Substitutions in a nanobody against a TlpA disulfide reductase family protein

The target was a TlpA disulfide reductase family protein from Nocardioides, possibly a single domain of it: MRVLPDLSLRCLTSQEEVRLRDLGGRAMVVNLWATWCGPCRAEMPMLQAAHDDLGGQVAFLGVGTKDPSTVAGPFLEEVGVRYPQVVDPAAELLRATQVPGLPVTLFLAPDGEIVDQHIGRLDRDTLDELVAKILEDAASRH

The starting nanobody, numbered sequentially rather than by an antibody scheme: QVQLVESGGGLVQVGGSLRLSCVVSGSISSIVSMGWYRQAPGKRREMVADIFLGVDKNYAGSVKGRFTISRDNAKKTSYLQMNNVKPEDTGVYYCRLAIKRAYWGQGTQVTVSS

The predicted pose of the binder on its target:
Amino acid sequence: MRVLPDLSLRCLTSQEEVRLRDLGGRAMVVNLWATWCGPCRAEMPMLQAAHDDLGGQVAFLGVGTKDPSTVAGPFLEEVGVRYPQVVDPAAELLRATQVPGLPVTLFLAPDGEIVDQHIGRLDRDTLDELVAKILEDAASRH
Amino acid sequence: QVQLVESGGGLVQVGGSLRLSCVVSGSISSIVSMGWYRQAPGKRREMVADIFLGVDKNYAGSVKGRFTISRDNAKKTSYLQMNNVKPEDTGVYYCRLAIKRAYWGQGTQVTVSS
């Protein structure tokens, strides 16, 4: 809840394991999605646009939930998402959130603390508000 | 203990090229992001280029198309290839590493002269 669980998930493109507790040093948006999730499909192009607009100020990480890696790649190409992805076929991260459905979006401060959680589809205004909150929190801590 | 050592700075003519290197030393498990920032006198430190999880490359608009960031994972080294340099590229260039928190190098001076 307050920090990411001690899980290692495989990066889709590099096949390397990413230890979730090593994620830090920058404000971050972590988006849990699945290929069968209509609301996920609806929001993901907007998430990519926000990634591009923020220019590395905020890191974006996708978590392909309950999907094998072989279906995740074509789906990401279809929705136009290019930021890094890890795969969670056993839904371990989703289970740790205690949220029964997708999408789920986590908003992390640079120290790895989960500052906010959004359940369900995001629109751009809500995303911008939550991102501004984690950037404001990061500035106060410095 | 983690240390970052920059090298490759110096004097370069306008339109010329320079390659900066940053070597990570110490015991670390994995690198989440690795990048370059710069600071000109009297200005704030600004991001130049960054690689997140080895694949997501981001550039400041002022250097896009001229600078290229890359990484050699085996050597734990980041490179910044600076091409077609301009006077406004003058400044101290810092390597930045992120694992759980940000680590910074001591900086290397780049001076662009006509």

All structures and outcomes here came from a model's predictions, and none was measured in an assay.

Round 1 made the substitution S33A in the nanobody's CDR1, where serine had hydrogen-bonded to target R26. The predicted effect was neutral, and the starting design remained the parent, the best so far. Alanine made no lasting contact, while nanobody R71 gained a salt bridge to target E16. The serine's bond was apparently dispensable, or its loss was offset elsewhere.

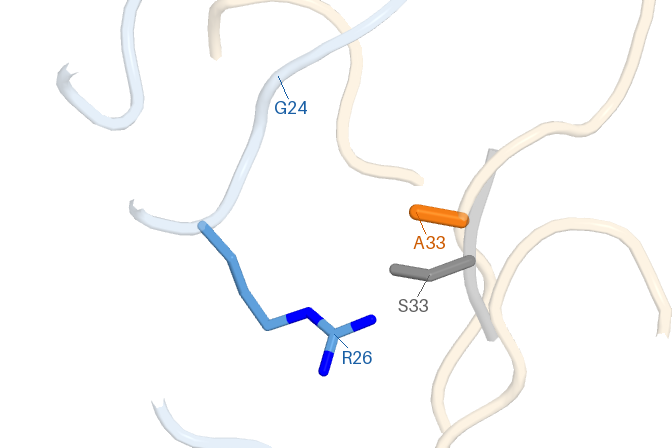
S33A near target G24 and R26, with the old side chain in gray, the new one in orange and target residues in blue. Each close-up shows one of several predicted models, with close polar atoms joined by dashes; the discussion ignores those that don't recur across predictions.

Round 2 combined D56N in CDR2 with A98R in CDR3. The aspartate had hydrogen-bonded to target H51 and rested against P84, while the alanine had grazed target G24 and G25. By the model, this variant was far less likely to bind, and it was dropped. It could not be placed on the target with confidence, so neither the lost charge nor the bulky arginine could be singled out.

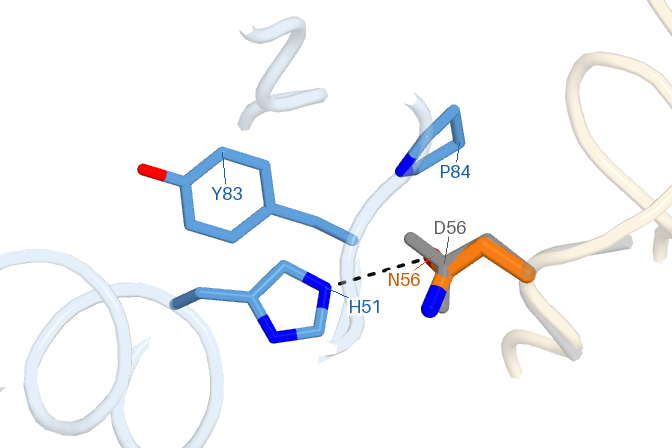
D56N with target H51, Y83 and P84.

Round 3 tested K100H in CDR3, replacing a lysine that only brushed the target around R21, D22, G24 and G25. The predicted effect was positive, and this became the parent. H100 formed a backbone-to-backbone hydrogen bond with target G24, and its neighbors A98 and I99 settled against target G25 and D22. Removing a long, positive side chain near target R21 may have let CDR3 lie closer.

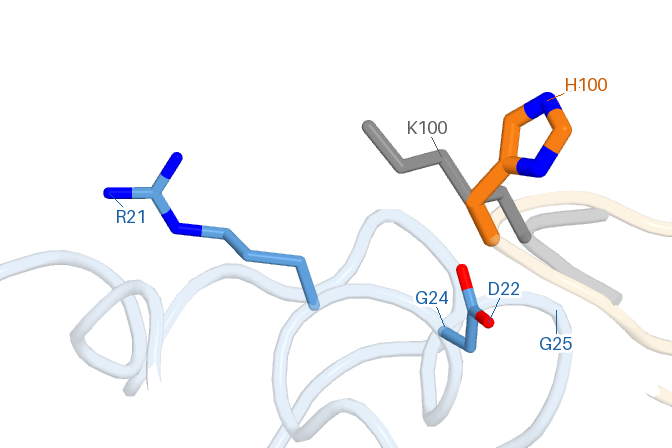
K100H with target R21, D22, G24 and G25.

Round 4 returned to the serine bonded to target R26, with S33D. The variant was about as likely to bind as the parent, by the model, and was not kept. Aspartate made a salt bridge to R26, but nanobody H100 lost its backbone bond to target G24. The gain and loss may have cancelled, and nanobody D50 already offered R26 a negative partner.

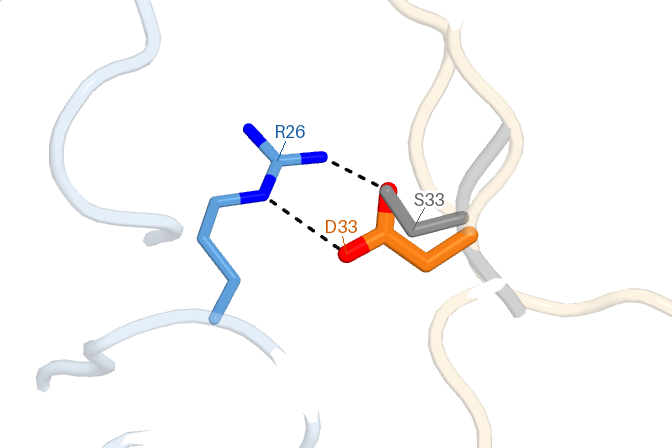
S33D with target R26.

Round 5 introduced S30T in CDR1, at a serine in slight contact with target E16 and D22. The prediction showed no real change, so the parent stayed. Threonine hydrogen-bonded to the backbone of target E17, while nanobody L53 lost contact with target V18, which suggested an even trade.

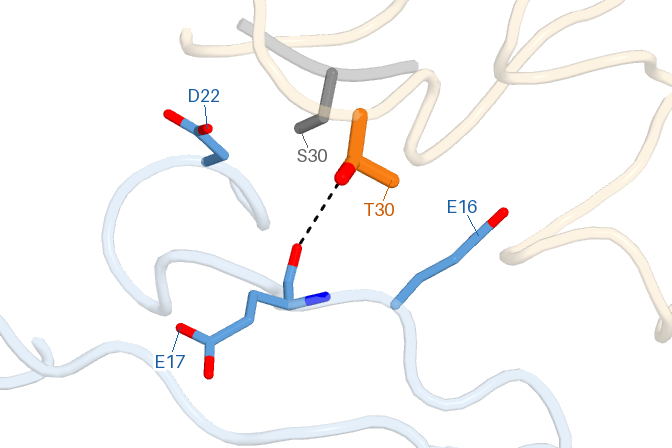
S30T with target E16, E17 and D22.

Round 6 made L53V in CDR2, where leucine had lain against target V18 and P84. The predicted effect was strongly negative, and leucine was retained. Valine reached P84 but not V18, and the hydrogen bonds from nanobody S33 and H100 disappeared too. The shorter side chain probably left this hydrophobic patch underfilled and shifted the whole fit.

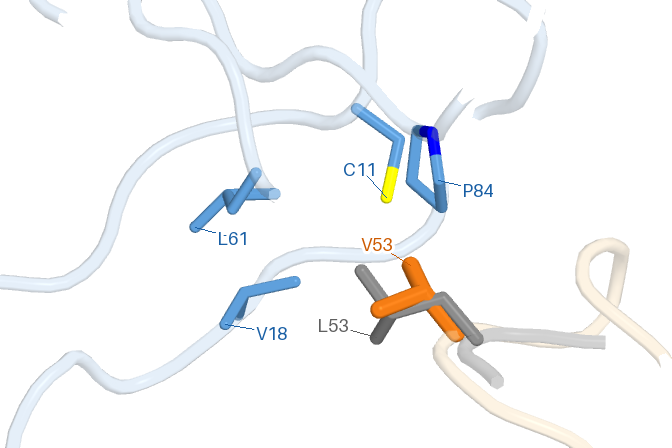
L53V with target C11, V18, L61 and P84.

Round 7 paired N58H in CDR2 with H100G in CDR3. The asparagine had sat against target G55 and G56, and the histidine had bonded through its backbone to target G24. The model rated the pair more likely to bind, and both entered the parent. H58 added contact with target H51 and a hydrogen bond to the backbone of G56, while G100 made backbone bonds to both target D22 and G24. Glycine's flexibility plausibly helped the main chains meet, but this round could not divide the credit.

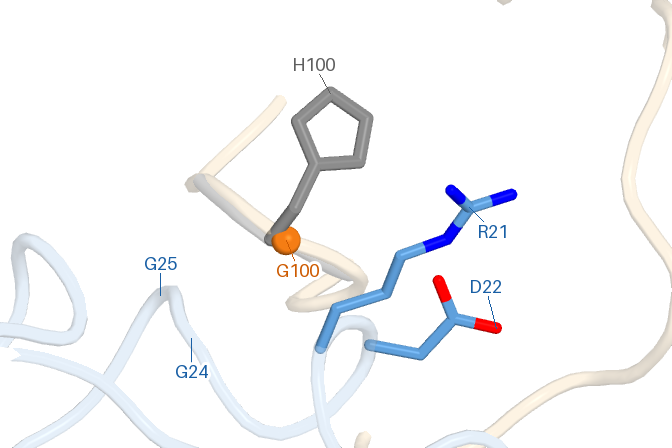
H100G with target R21, D22, G24 and G25.

Round 8 applied G100T to the glycine bonded to target D22 and G24. This left the nanobody much less likely to bind, by the model, and the parent was unchanged. Threonine lost those backbone bonds and only skimmed target R21, although nanobody I99 gained a backbone bond to target G25. A side chain that branches next to the main chain may have prevented the close approach that glycine allowed fully and histidine in part.

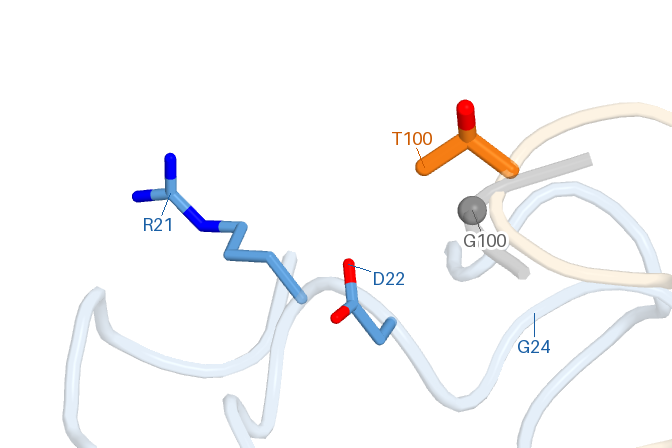
G100T with target R21, D22 and G24.

Round 9 combined L53G and D56Y in CDR2. The leucine had covered target C11, V18 and P84, and the aspartate had bonded to target H51. The predicted effect was large and negative, so neither was carried forward. G53 made a backbone hydrogen bond to target S14, and Y56 lay along target Y83, P84 and Q85, bonding to the backbone of Q85. These new contacts apparently could not replace the old ones, though either substitution could have been responsible.

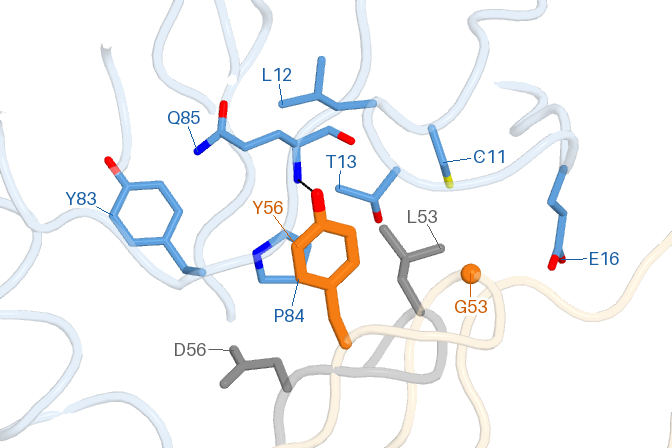
L53G and D56Y with target C11, E16, Y83, P84 and Q85.

Round 10 tried L53W at the same leucine over target C11, V18 and P84. By the model, binding became far less likely, and the substitution was discarded. Tryptophan kept those contacts and also reached target L61 and V86, but nanobody F52 lost its hold on target L23 and L61. The large ring probably displaced its neighbor. Together with the valine result, this suggested a site with a narrow size preference.

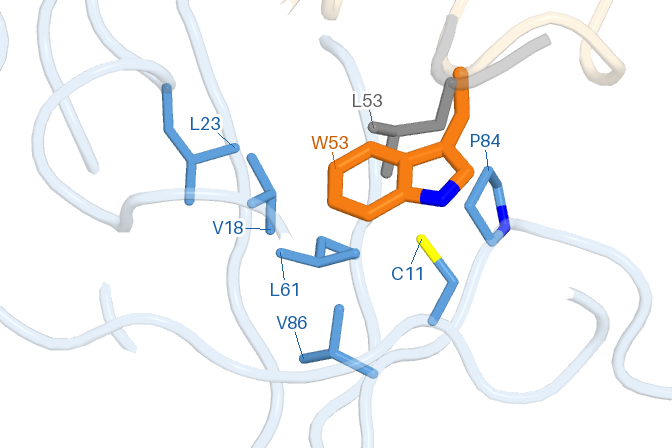
L53W with target C11, V18, L23, L61, P84 and V86.

Round 11 made S33E, again replacing the serine bonded to target R26. The predicted effect was negative, and serine stayed. Glutamate formed a salt bridge to R26, but nanobody R96 now lay near that like-charged arginine, and nanobody F52 lost contact with target L61. Since alanine and aspartate had been tolerated in earlier parents, glutamate's length was a likelier problem than its charge.

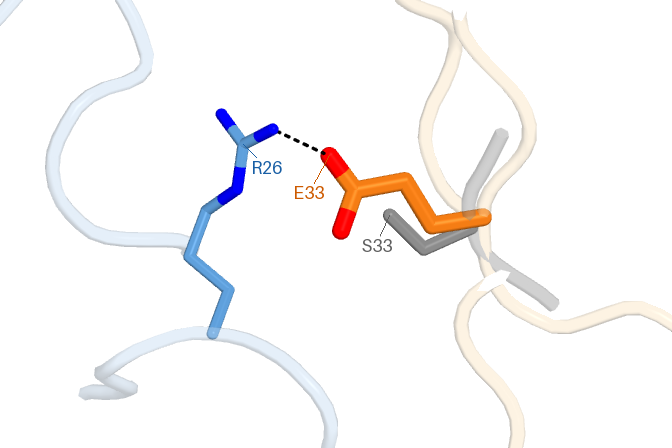
S33E with target R26.

Round 12 tested I31L in CDR1, at an isoleucine with no persistent target contact. The variant was more likely to bind, by the model, and became the parent. Leucine made no persistent contact either. Nanobody S30 gained a hydrogen bond to target E16, while nanobody H58 lost its bond to the backbone of target G56. The loop may have changed shape, but the contacts did not clearly explain the gain.

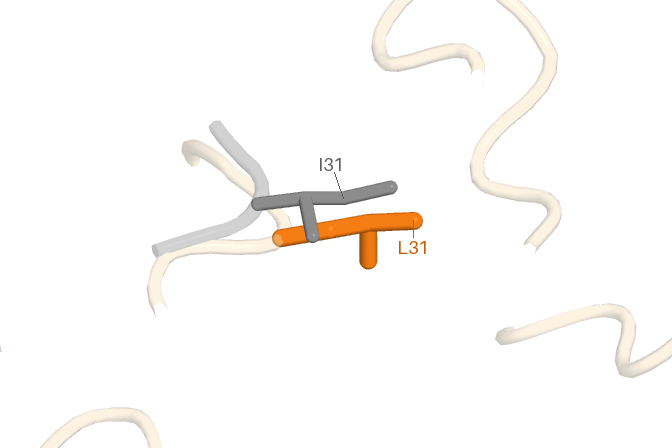
I31L, with no target residue close enough to be drawn.

Round 13 joined F52S with D56E in CDR2. The phenylalanine had nestled among target L23, M28, A59, L61 and P84, and the aspartate had bonded to target H51. The predicted effect was severely negative, and the parent stood. The model found no reliable arrangement for the complex. Losing the aromatic ring from so hydrophobic a site was a plausible cause, but the longer acid could also have contributed.

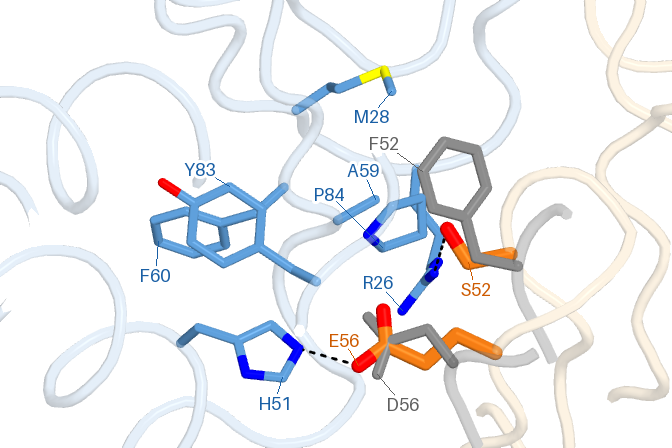
F52S and D56E with target M28, H51, A59, Y83 and P84.

Round 14 made the reversion H58N, removing a histidine that bonded to target H51 and leaned on G55 and G56. The model found binding about equally likely, and histidine was kept. Asparagine still met G55 and G56 but no longer H51. That contact therefore seemed to add little, which pointed to H100G as the main source of the gain in round 7, although the parent had since acquired I31L.

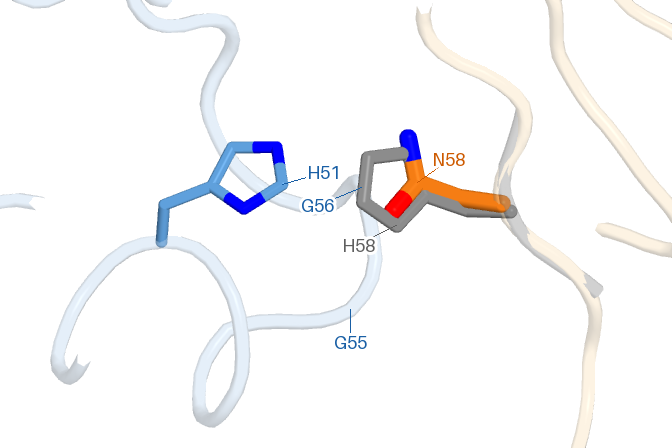
H58N with target H51, G55 and G56.

Round 15 combined V32W in CDR1 with A102R in CDR3. The valine had lightly touched target D22 and L23, and the alanine target G25. The pair was less likely to bind, by the model, and was set aside. W32 pressed against target V18 and D22, and R102 against target G25. Nanobody R96 lost its bond to the backbone of G25 and lay close to target R26. Added bulk or positive charge may have disturbed this region, but the two substitutions were not separated.

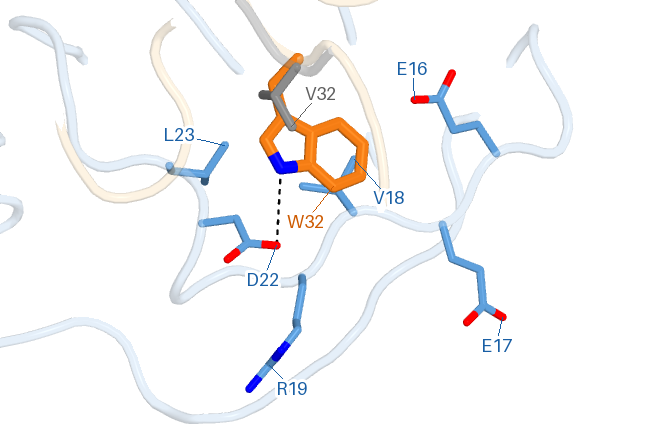
V32W with target V18, R19, D22 and L23.

The best design overall came from round 12 and carried I31L, N58H and K100G. It had a confidently predicted interface and, by the model, was far more likely to bind than the starting nanobody.

Its sequence was: QVQLVESGGGLVQVGGSLRLSCVVSGSISSLVSMGWYRQAPGKRREMVADIFLGVDKHYAGSVKGRFTISRDNAKKTSYLQMNNVKPEDTGVYYCRLAIGRAYWGQGTQVTVSS

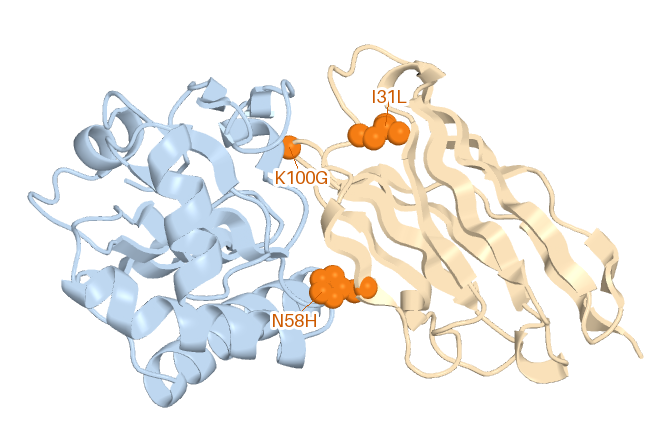
The final complex, with the target in pale blue, the nanobody in pale orange and the side chains that differ from the start as orange spheres.

Taken together, the predictions favored a hydrophobic core in CDR2, with nanobody F52 among target L23, M28, A59, L61 and P84, and L53 against target V18 and P84. Leucine suited position 53 better than either valine or tryptophan. Nanobody D56, bonded to target H51, also looked worth keeping, although it and F52 were changed only in combinations. In CDR3, the predictions favored glycine at position 100, where the backbone could bond to target D22 and G24, and strongly disfavored threonine.

Around target R26, nanobody D50 supplied a salt bridge, and position 33 tolerated serine, alanine or aspartate but not the longer glutamate. Position 58 accepted histidine or asparagine, and leucine was preferred to isoleucine at 31 despite making no steady contact. Both pairs that added an arginine to CDR3 fared worse, a reason for caution about extra positive charge near target R26. Above all, the predictions argued against winning a new contact at the expense of the CDR2 packing or the CDR3 backbone bonds.